The surface this antibody covers runs from a strand, across a glycine-rich loop and a short helix, to nearby loops of a YHS domain-containing protein from Armatimonadota. All structures here are modelled, and computation, not measurement, decides whether a substitution strengthens, weakens or maintains binding.

The target: MQLADYTNDKGEIVCPVMGTIIKDKSKAVGTYDFEGKRYYFCCGGCPELFEADPAKYSDGKALEPETKTDEHDH

The starting antibody Fv: VH: QVKLVESGGGVVQPGRSLRLSCEASGFSVSGKTMHWVRQAPGKGLEWVAVIQGSHDNEYYADSVKGRFTISRDNSKNTVFMQMDSLRAEDTAVYYCHRLDLTRYDAFDYWGQGTLVTVSS VL: DIQMTQSPSTLSASVGDRVTITCRASQFIYFFLAWYQQKPGKAPKLLIYKAINLASGVPSRFSGSGSETHFTLTISSLQPDDVATYYCQEHFSTARTFGQGTKVEIK

Here is the predicted structure of the unmutated complex.
């Protein structure tokens, strides 16, 4: 059975780590298959973050980072 | 417990080939993103190649594209780099590198490096 | 490819001085920046990940700041053990570009 692409509620392919819309799958910076879905990434560092904890990112609700990059969140 | 050991370096003439190995212990290379980084004598660090954890997607520095090939053999728990058409400017210590980043931790693993010397 | 420009190339300071090294990316890299320390004959060692986070086992005198395109590594009180070359590395692109390095010396 072919894996379904991971998408947002609008059916757009999004990076599960950053939330960035990936308009063209061929330009994704890597892929990862998890629990029957294929995930696509927007940047070179996103696959490594996802690999470390796929369950954390897989539902799109633990995005990195959402607002300010200068916040010192742990 | 995590250890990376590079091997396969040596002295070769320009135009020849070498195959580097990076044997891992303490974790499985399967499903893990792995990098090669090199450093020419007396120079800075240069990223060379990556093999990503799923689907073995490979990316290369422009300076090595078409000449170097990164690969993985899960049964040997080893990452390789086939280096063809070697040039003098490829002379460097080659490191195998893994960086395991989580929200709260980072685990930084480097091998000891293996020296490649390309000279006539 | 992303260009990473470190400054200064060489820095000479006294024990106890506050030392600042900067790294500028040629494009927006968000928080995807790491800092490494390298002593002669050794593999690099991670100091800072995701721009601001101190790696385990790294002395608290090291800190990272910045985001987007401008990043700073600070040593609050330079110690003899801190004599080394320091590199930034972007983790945003697949190329994972390093800066040119900053050599820190004790005068």
């Amino acid at each position: 059975m072919q894996l379904a692409d991971y998408t947002n509620d609008k059916g757009e392919i999004v990076c599960p780590v950053m939330g960035t819309i990936i308009k063209d799958k061929s330009k994704a910076v890597g892929t990862y298959d998890f629990e029957g879905k294929r995930y696509y990434f927007c940047c070179g560092g996103c696959p490594e973050l996802f690999e470390a904890d796929p369950a954390k990112y897989s539902d799109g609700k633990a995005l990195e980072p959402e607002t300010k990059t200068d916040e010192h969140d742990h | 417990q995590v250890k990376l050991v590079e091997s396969g370096g040596g002295v070769v003439q320009p135009g020849r080939s070498l195959r580097l190995s990076c044997e891992a212990s303490g974790f499985s290379v399967s499903g893990k993103t792995m990098h090669w980084v090199r450093q020419a004598p007396g120079k800075g660090l240069e990223w060379v190649a990556v093999i990503q954890g799923s689907h073995d997607n490979e990316y290369y520095a422009d300076s090595v594209k078409g000449r170097f090939t990164i690969s993985r053999d899960n049964s040997k728990n080893t990452v390789f780099m086939q280096m063809d058409s070697l040039r003098a400017e490829d002379t460097a210590v080659y490191y195998c590198h893994r960086l395991d980043l989580t929200r709260y931790d980072a685990f930084d693993y480097w091998g000891q490096g293996t020296l490649v010397t390309v000279s006539s | 490819d992303i260009q990473m420009t470190q400054s200064p190339s060489t820095l000479s300071a006294s024990v106890g001085d506050r030392v600042t090294i900067t790294c500028r990316a040629s494009q927006f890299i968000y928080f995807f920046l790491a800092w490494y320390q390298q002593k002669p004959g050794k593999a690099p060692k991670l100091l800072i990940y995701k721009a601001i986070n101190l790696a385990s086992g790294v002395p608290s005198r090291f800190s990272g700041s910045g985001s987007e395109t401008h990043f700073t590594l600070t040593i609050s009180s330079l110690q003899p053990d801190d004599v080394a070359t320091y590199y930034c590395q972007e983790h945003f692109s697949t190329a994972r570009t390093f800066g040119q390095g900053t050599k820190v010396e004790i005068k």

Numbering is sequential along each chain. Initially, the heavy chain meets the target's strand residues T31 to D33 and R38, and its helix at E48, L49 and E51. The light chain covers target M18, C43 to G45, E64 and P65, and also reaches E48. Each step modifies the running best and is compared with it.

Q: What happens with heavy-chain T33K and light-chain F31H?

A: Predicted affinity decreases sharply, and the model cannot place the antibody reliably. The threonine in CDR-H1 lay against target E48 and hydrogen-bonded to E51, while the phenylalanine in CDR-L1 covered M18, E64 and P65. Either loss could be responsible. We keep the starting design.

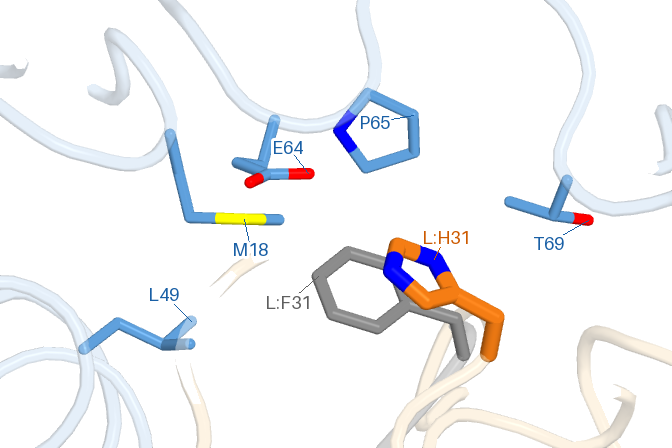
Light-chain F31H, overlaid on the earlier pose near target M18, E64 and P65, with the old side chain gray, the new one orange and target residues blue. Dashes in these pictures mark polar contacts in a single prediction; the discussion ignores those that don't recur across predictions.

Q: How about light-chain F32I with light-chain N53K?

A: The pair underperforms badly in silico, again without a dependable pose. The CDR-L1 ring rested on target M18, C43 and G45, whereas the CDR-L2 asparagine had no stable contact. Losing the ring is the likelier cause, though it is not tested alone. Neither substitution stays.

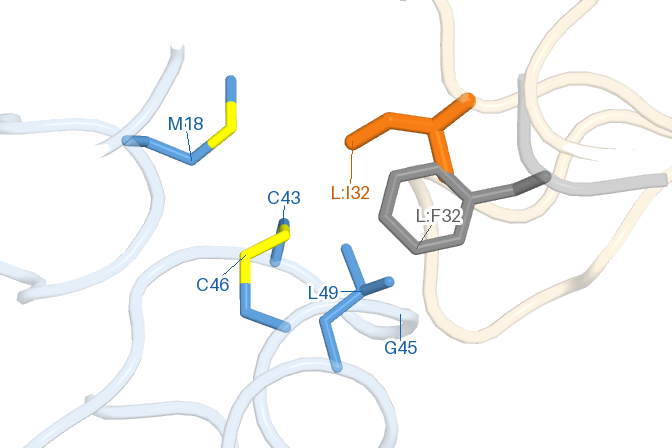
Light-chain F32I beside target M18, C43 and G45.

Q: What does heavy-chain N57D do?

A: Predicted affinity increases, giving a new running best. In CDR-H2, asparagine only grazed target G30 and T31. Aspartate settles against G30 and hydrogen-bonds to the backbone and side chain of T31, plausibly because a carboxylate is a strong acceptor. Heavy-chain S54 and Y59 also gain bonds to the target backbone.

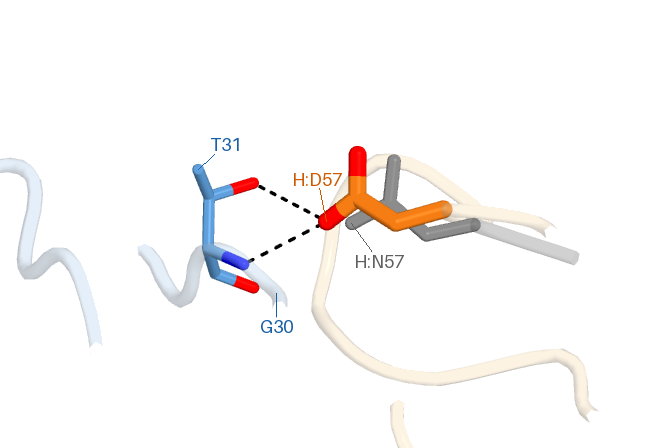
Heavy-chain N57D beside target G30 and T31.

Q: And light-chain R96L?

A: This is expected to be a weaker binder. The CDR-L3 arginine touched target G44 and hydrogen-bonded to its backbone. Leucine has no side-chain donor and makes no lasting contact, so arginine stays.

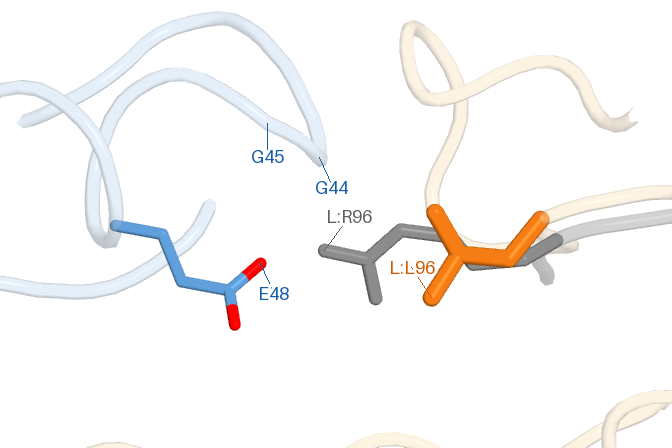
Light-chain R96L near target G44, G45 and E48.

Q: Suppose we combine light-chain Y30A, F32L and F92I?

A: The variant is less likely to bind, by the model, and is set aside. Alanine only brushes target M18, where tyrosine sat firmly, and leucine loses the ring's close fit over M18, C43, G45 and C46. Isoleucine preserves the contacts with C43 and G44. The pose shifts, perhaps because CDR-L1 loses so much aromatic surface.

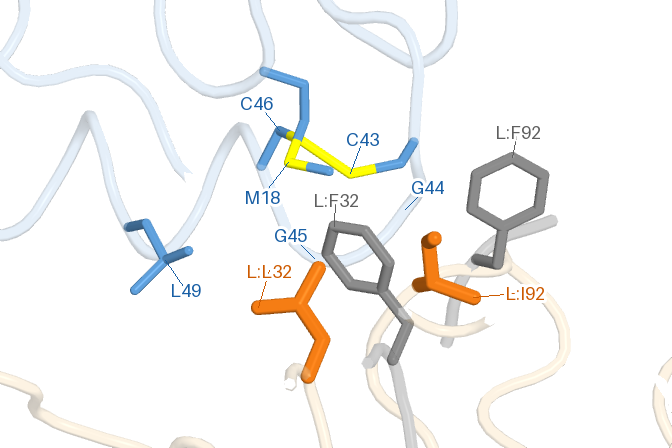
Light-chain F32L and F92I around target M18 and C43 to C46.

Q: What follows from heavy-chain S54G?

A: It outperforms the running best in silico and replaces it. Serine lay against target Y32 and D33 and bonded to the backbone of T31 and D33, while glycine merely skims the strand. Heavy-chain H55 gains contacts with T31 and Y32, but others disappear. Added flexibility may help CDR-H2 settle, though the contacts do not clearly explain the gain.

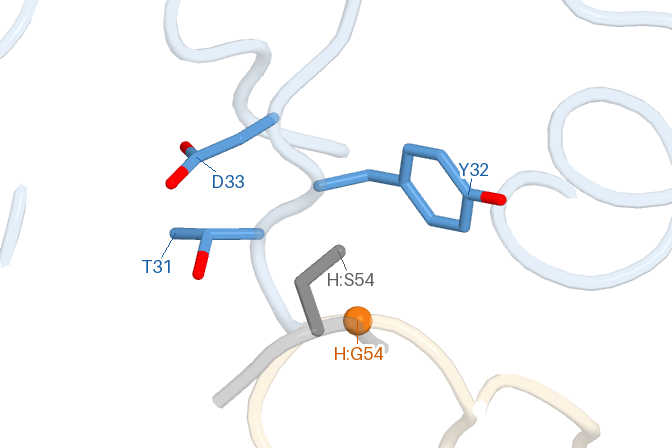
Heavy-chain S54G beside target T31, Y32 and D33.

Q: What about heavy-chain G53R and L99K?

A: Predicted affinity decreases, so both are dropped. Arginine reaches target Y32, where glycine only brushed E51, but heavy-chain H55 loses its hold on T31 and Y32. In CDR-H3, lysine remains as marginal to target E48 as leucine was. Neither new charge finds a salt bridge, and the arginine may crowd CDR-H2.

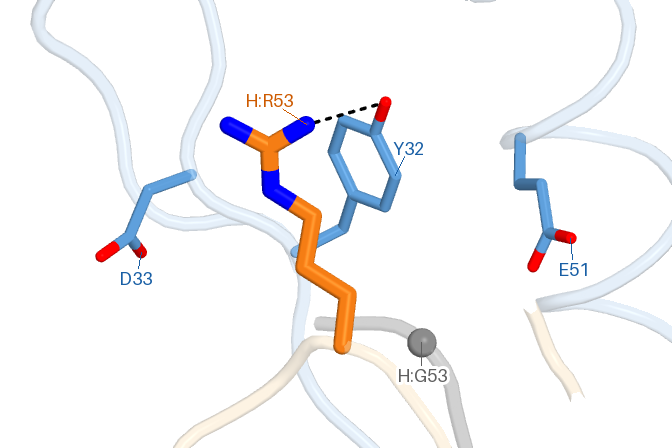
Heavy-chain G53R near target Y32, D33 and E51.

Q: How do heavy-chain G31V and L99I fare?

A: Predicted affinity is essentially unchanged, and the running best stands. Valine in CDR-H1 grazes target Y32 as well as the E51 that glycine brushed, and isoleucine loses a faint contact with E48. Little contact is at stake at either position.

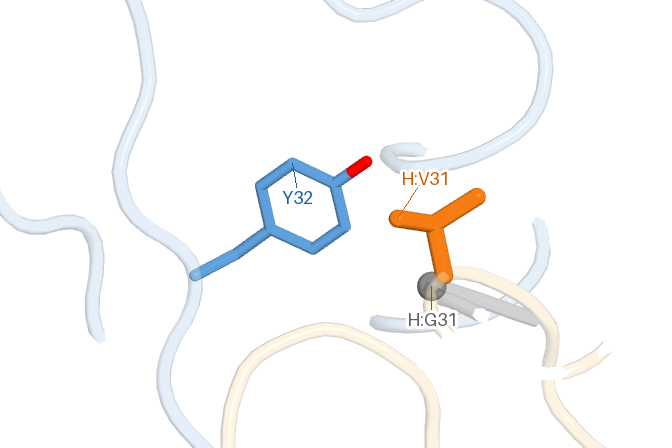
Heavy-chain G31V beside target Y32.

Q: What comes of heavy-chain G54P with light-chain F31Y?

A: A much weaker binder is expected, and we keep neither. Proline presses against target Y32 but restricts the backbone and cannot donate a hydrogen bond. Tyrosine bonds to target E64 while giving up phenylalanine's contacts with M18, L49 and P65. That trade may be costly, but the two effects cannot be separated.

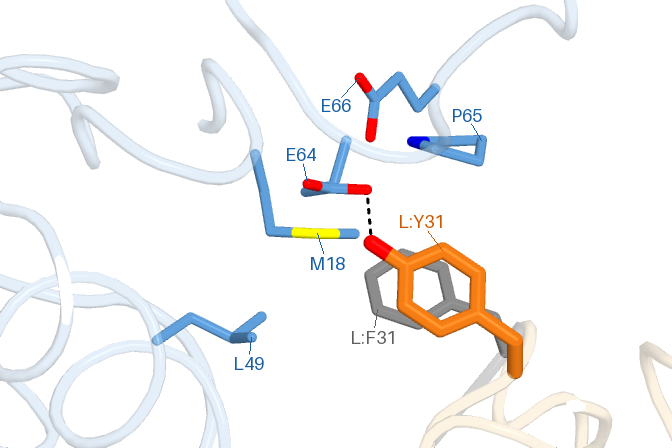
Light-chain F31Y near target M18, L49, E64 and P65.

Q: And heavy-chain G54T with light-chain F32W?

A: By the model, this design is more likely to bind, and both substitutions carry forward. Threonine rests on target Y32 and bonds to the backbone of T31 and D33, which glycine did not. Tryptophan keeps the contacts with M18, C43, G45 and C46 and extends to L49. Its broad ring plausibly suits this nonpolar patch, although either substitution could supply the gain.

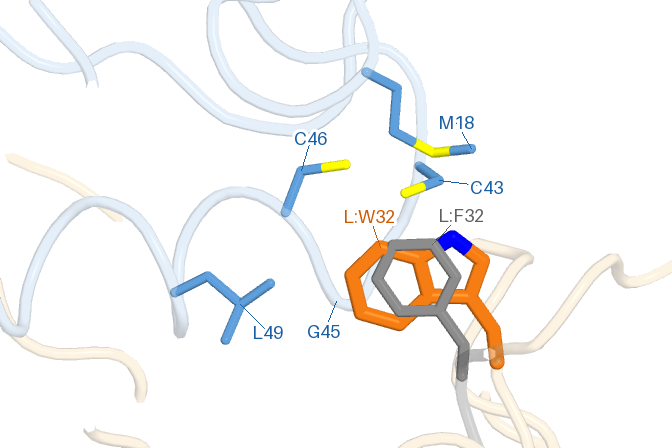
Light-chain F32W beside target M18, C43, G45, C46 and L49.

Q: What do heavy-chain G31N and H55R bring?

A: Predicted affinity increases, and this becomes the running best. Asparagine turns a glancing contact with target Y32 into a close one. Arginine exchanges histidine's hydrogen bonds to target D33 and R38 for bonding to T31, and lies against D33 and R38. The nearby acid may offset repulsion from R38, but neither substitution is isolated.

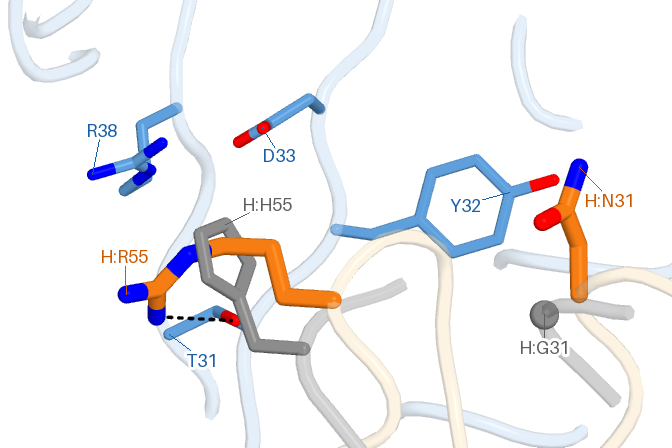
Heavy-chain H55R and G31N near target T31, Y32, D33 and R38.

Q: What if we make heavy-chain G53A and light-chain F92A?

A: The design underperforms in silico and is discarded. The heavy-chain alanine moves against target Y32, while heavy-chain N31 loses that contact and heavy-chain R98 loses its salt bridge with E51. The light-chain alanine keeps the backbone bond to target G44 but no longer covers C43. Crowding and lost packing could both contribute.

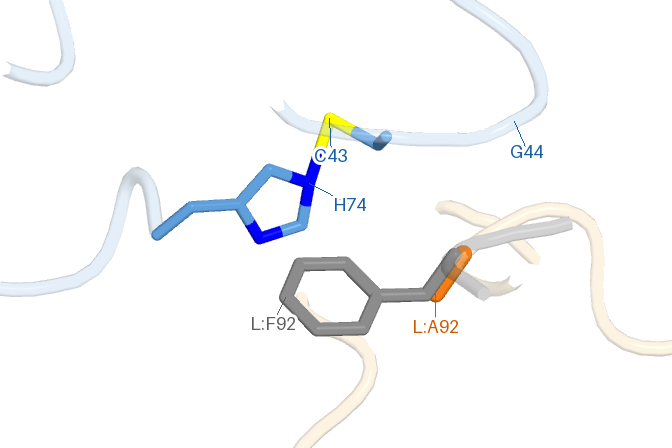
Light-chain F92A beside target C43 and G44.

Q: How do heavy-chain L101Y, light-chain Y30D and light-chain A95S behave together?

A: They are expected to give a stronger binder, and all are adopted. Tyrosine in CDR-H3 lies on target E48 and L49, as leucine did. Aspartate brushes M18, which the light-chain tyrosine no longer held, and serine, like alanine, makes no stable contact. These small differences leave the gain unexplained.

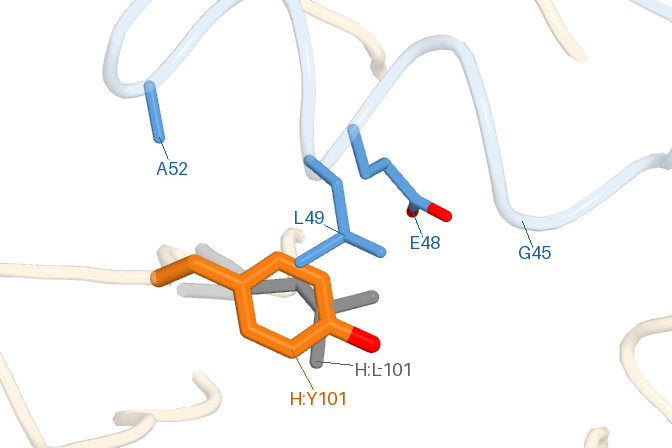
Heavy-chain L101Y beside target E48, L49 and A52.

Q: What about heavy-chain D57L with light-chain F31Y?

A: Predicted affinity decreases steeply, so the running best stays. Leucine touches target G30 and T31 but cannot reproduce aspartate's hydrogen bonds. Tyrosine keeps M18 and P65, bonds to the P65 backbone and reaches T67, yet leaves E64. Both designs with this tyrosine do poorly in the model, although each carries another suspect substitution.

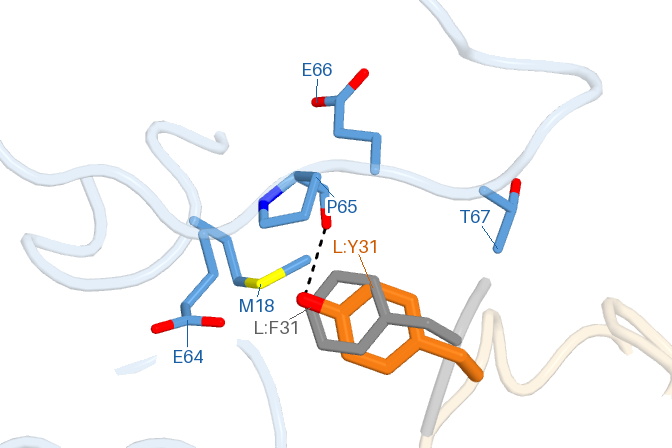
Light-chain F31Y near target M18, E64, P65 and T67.

Q: What does light-chain R96Y do?

A: The model makes it less likely to bind, and arginine is retained. Tyrosine preserves the hydrogen bond to the target G44 backbone but loses the salt bridge with E48. Taken with the leucine result, this suggests that positive charge matters here and a hydrogen bond alone is insufficient.

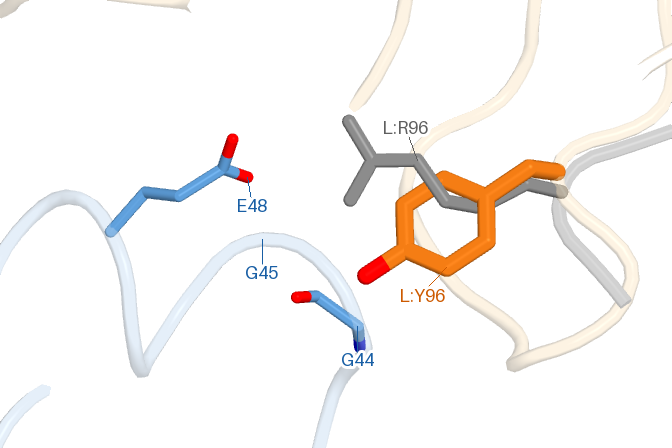
Light-chain R96Y near target G44, G45 and E48.

Q: And heavy-chain R55D with heavy-chain Y101M?

A: The pair underperforms severely in silico, yields no reliable pose and is dropped. Arginine bonded to target T31 and lay against D33 and R38, while tyrosine covered E48 and L49. Aspartate could repel D33 and methionine could fit the helix poorly, but without a pose both ideas are conjecture.

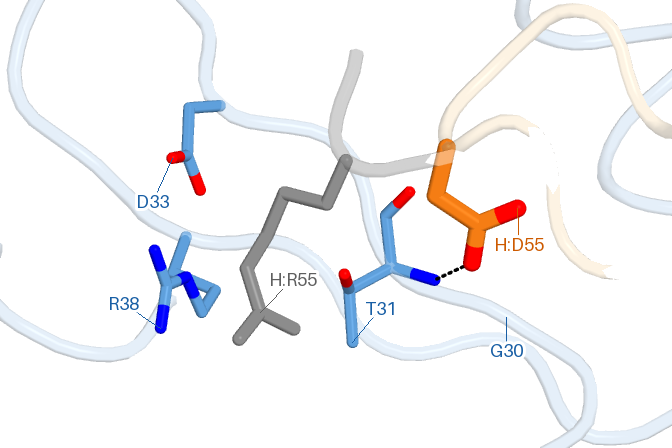
Heavy-chain R55D near target T31, D33 and R38.

The best design overall comes from step 13: VH: QVKLVESGGGVVQPGRSLRLSCEASGFSVSNKTMHWVRQAPGKGLEWVAVIQGTRDDEYYADSVKGRFTISRDNSKNTVFMQMDSLRAEDTAVYYCHRLDYTRYDAFDYWGQGTLVTVSS VL: DIQMTQSPSTLSASVGDRVTITCRASQFIDFWLAWYQQKPGKAPKLLIYKAINLASGVPSRFSGSGSETHFTLTISSLQPDDVATYYCQEHFSTSRTFGQGTKVEIK

It carries heavy-chain G31N, S54T, H55R, N57D and L101Y, and light-chain Y30D, F32W and A95S. Its interface is modelled with confidence, and it is expected to bind far more strongly than the starting antibody.

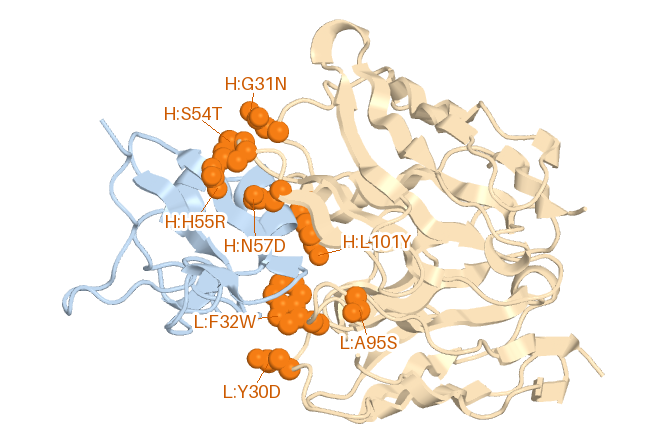
The final complex, with the target pale blue, the antibody pale orange and side chains that differ from the start as orange spheres.

So what does this target want? Along its strand, the predictions favor hydrogen bonding from CDR-H2: aspartate at heavy-chain 57, supported by T54, R55 and Y59. At its acidic helix, they favor light-chain R96 and heavy-chain R98 pairing with target E48 and E51, alongside the polar heavy-chain T33 and H35 and the ring of Y101. Over target M18, C43 and P65, they favor aromatic side chains at light-chain F31, W32 and F92, with light-chain K50 meeting E64.

The clearest predicted cost comes from removing the arginine at light-chain 96. With less certainty, because these substitutions came in combination, the predictions also argue against replacing light-chain F31 or heavy-chain T33, shrinking the ring at light-chain 32, enlarging heavy-chain G53, or placing proline at heavy-chain 54, aspartate at 55 or leucine at 57.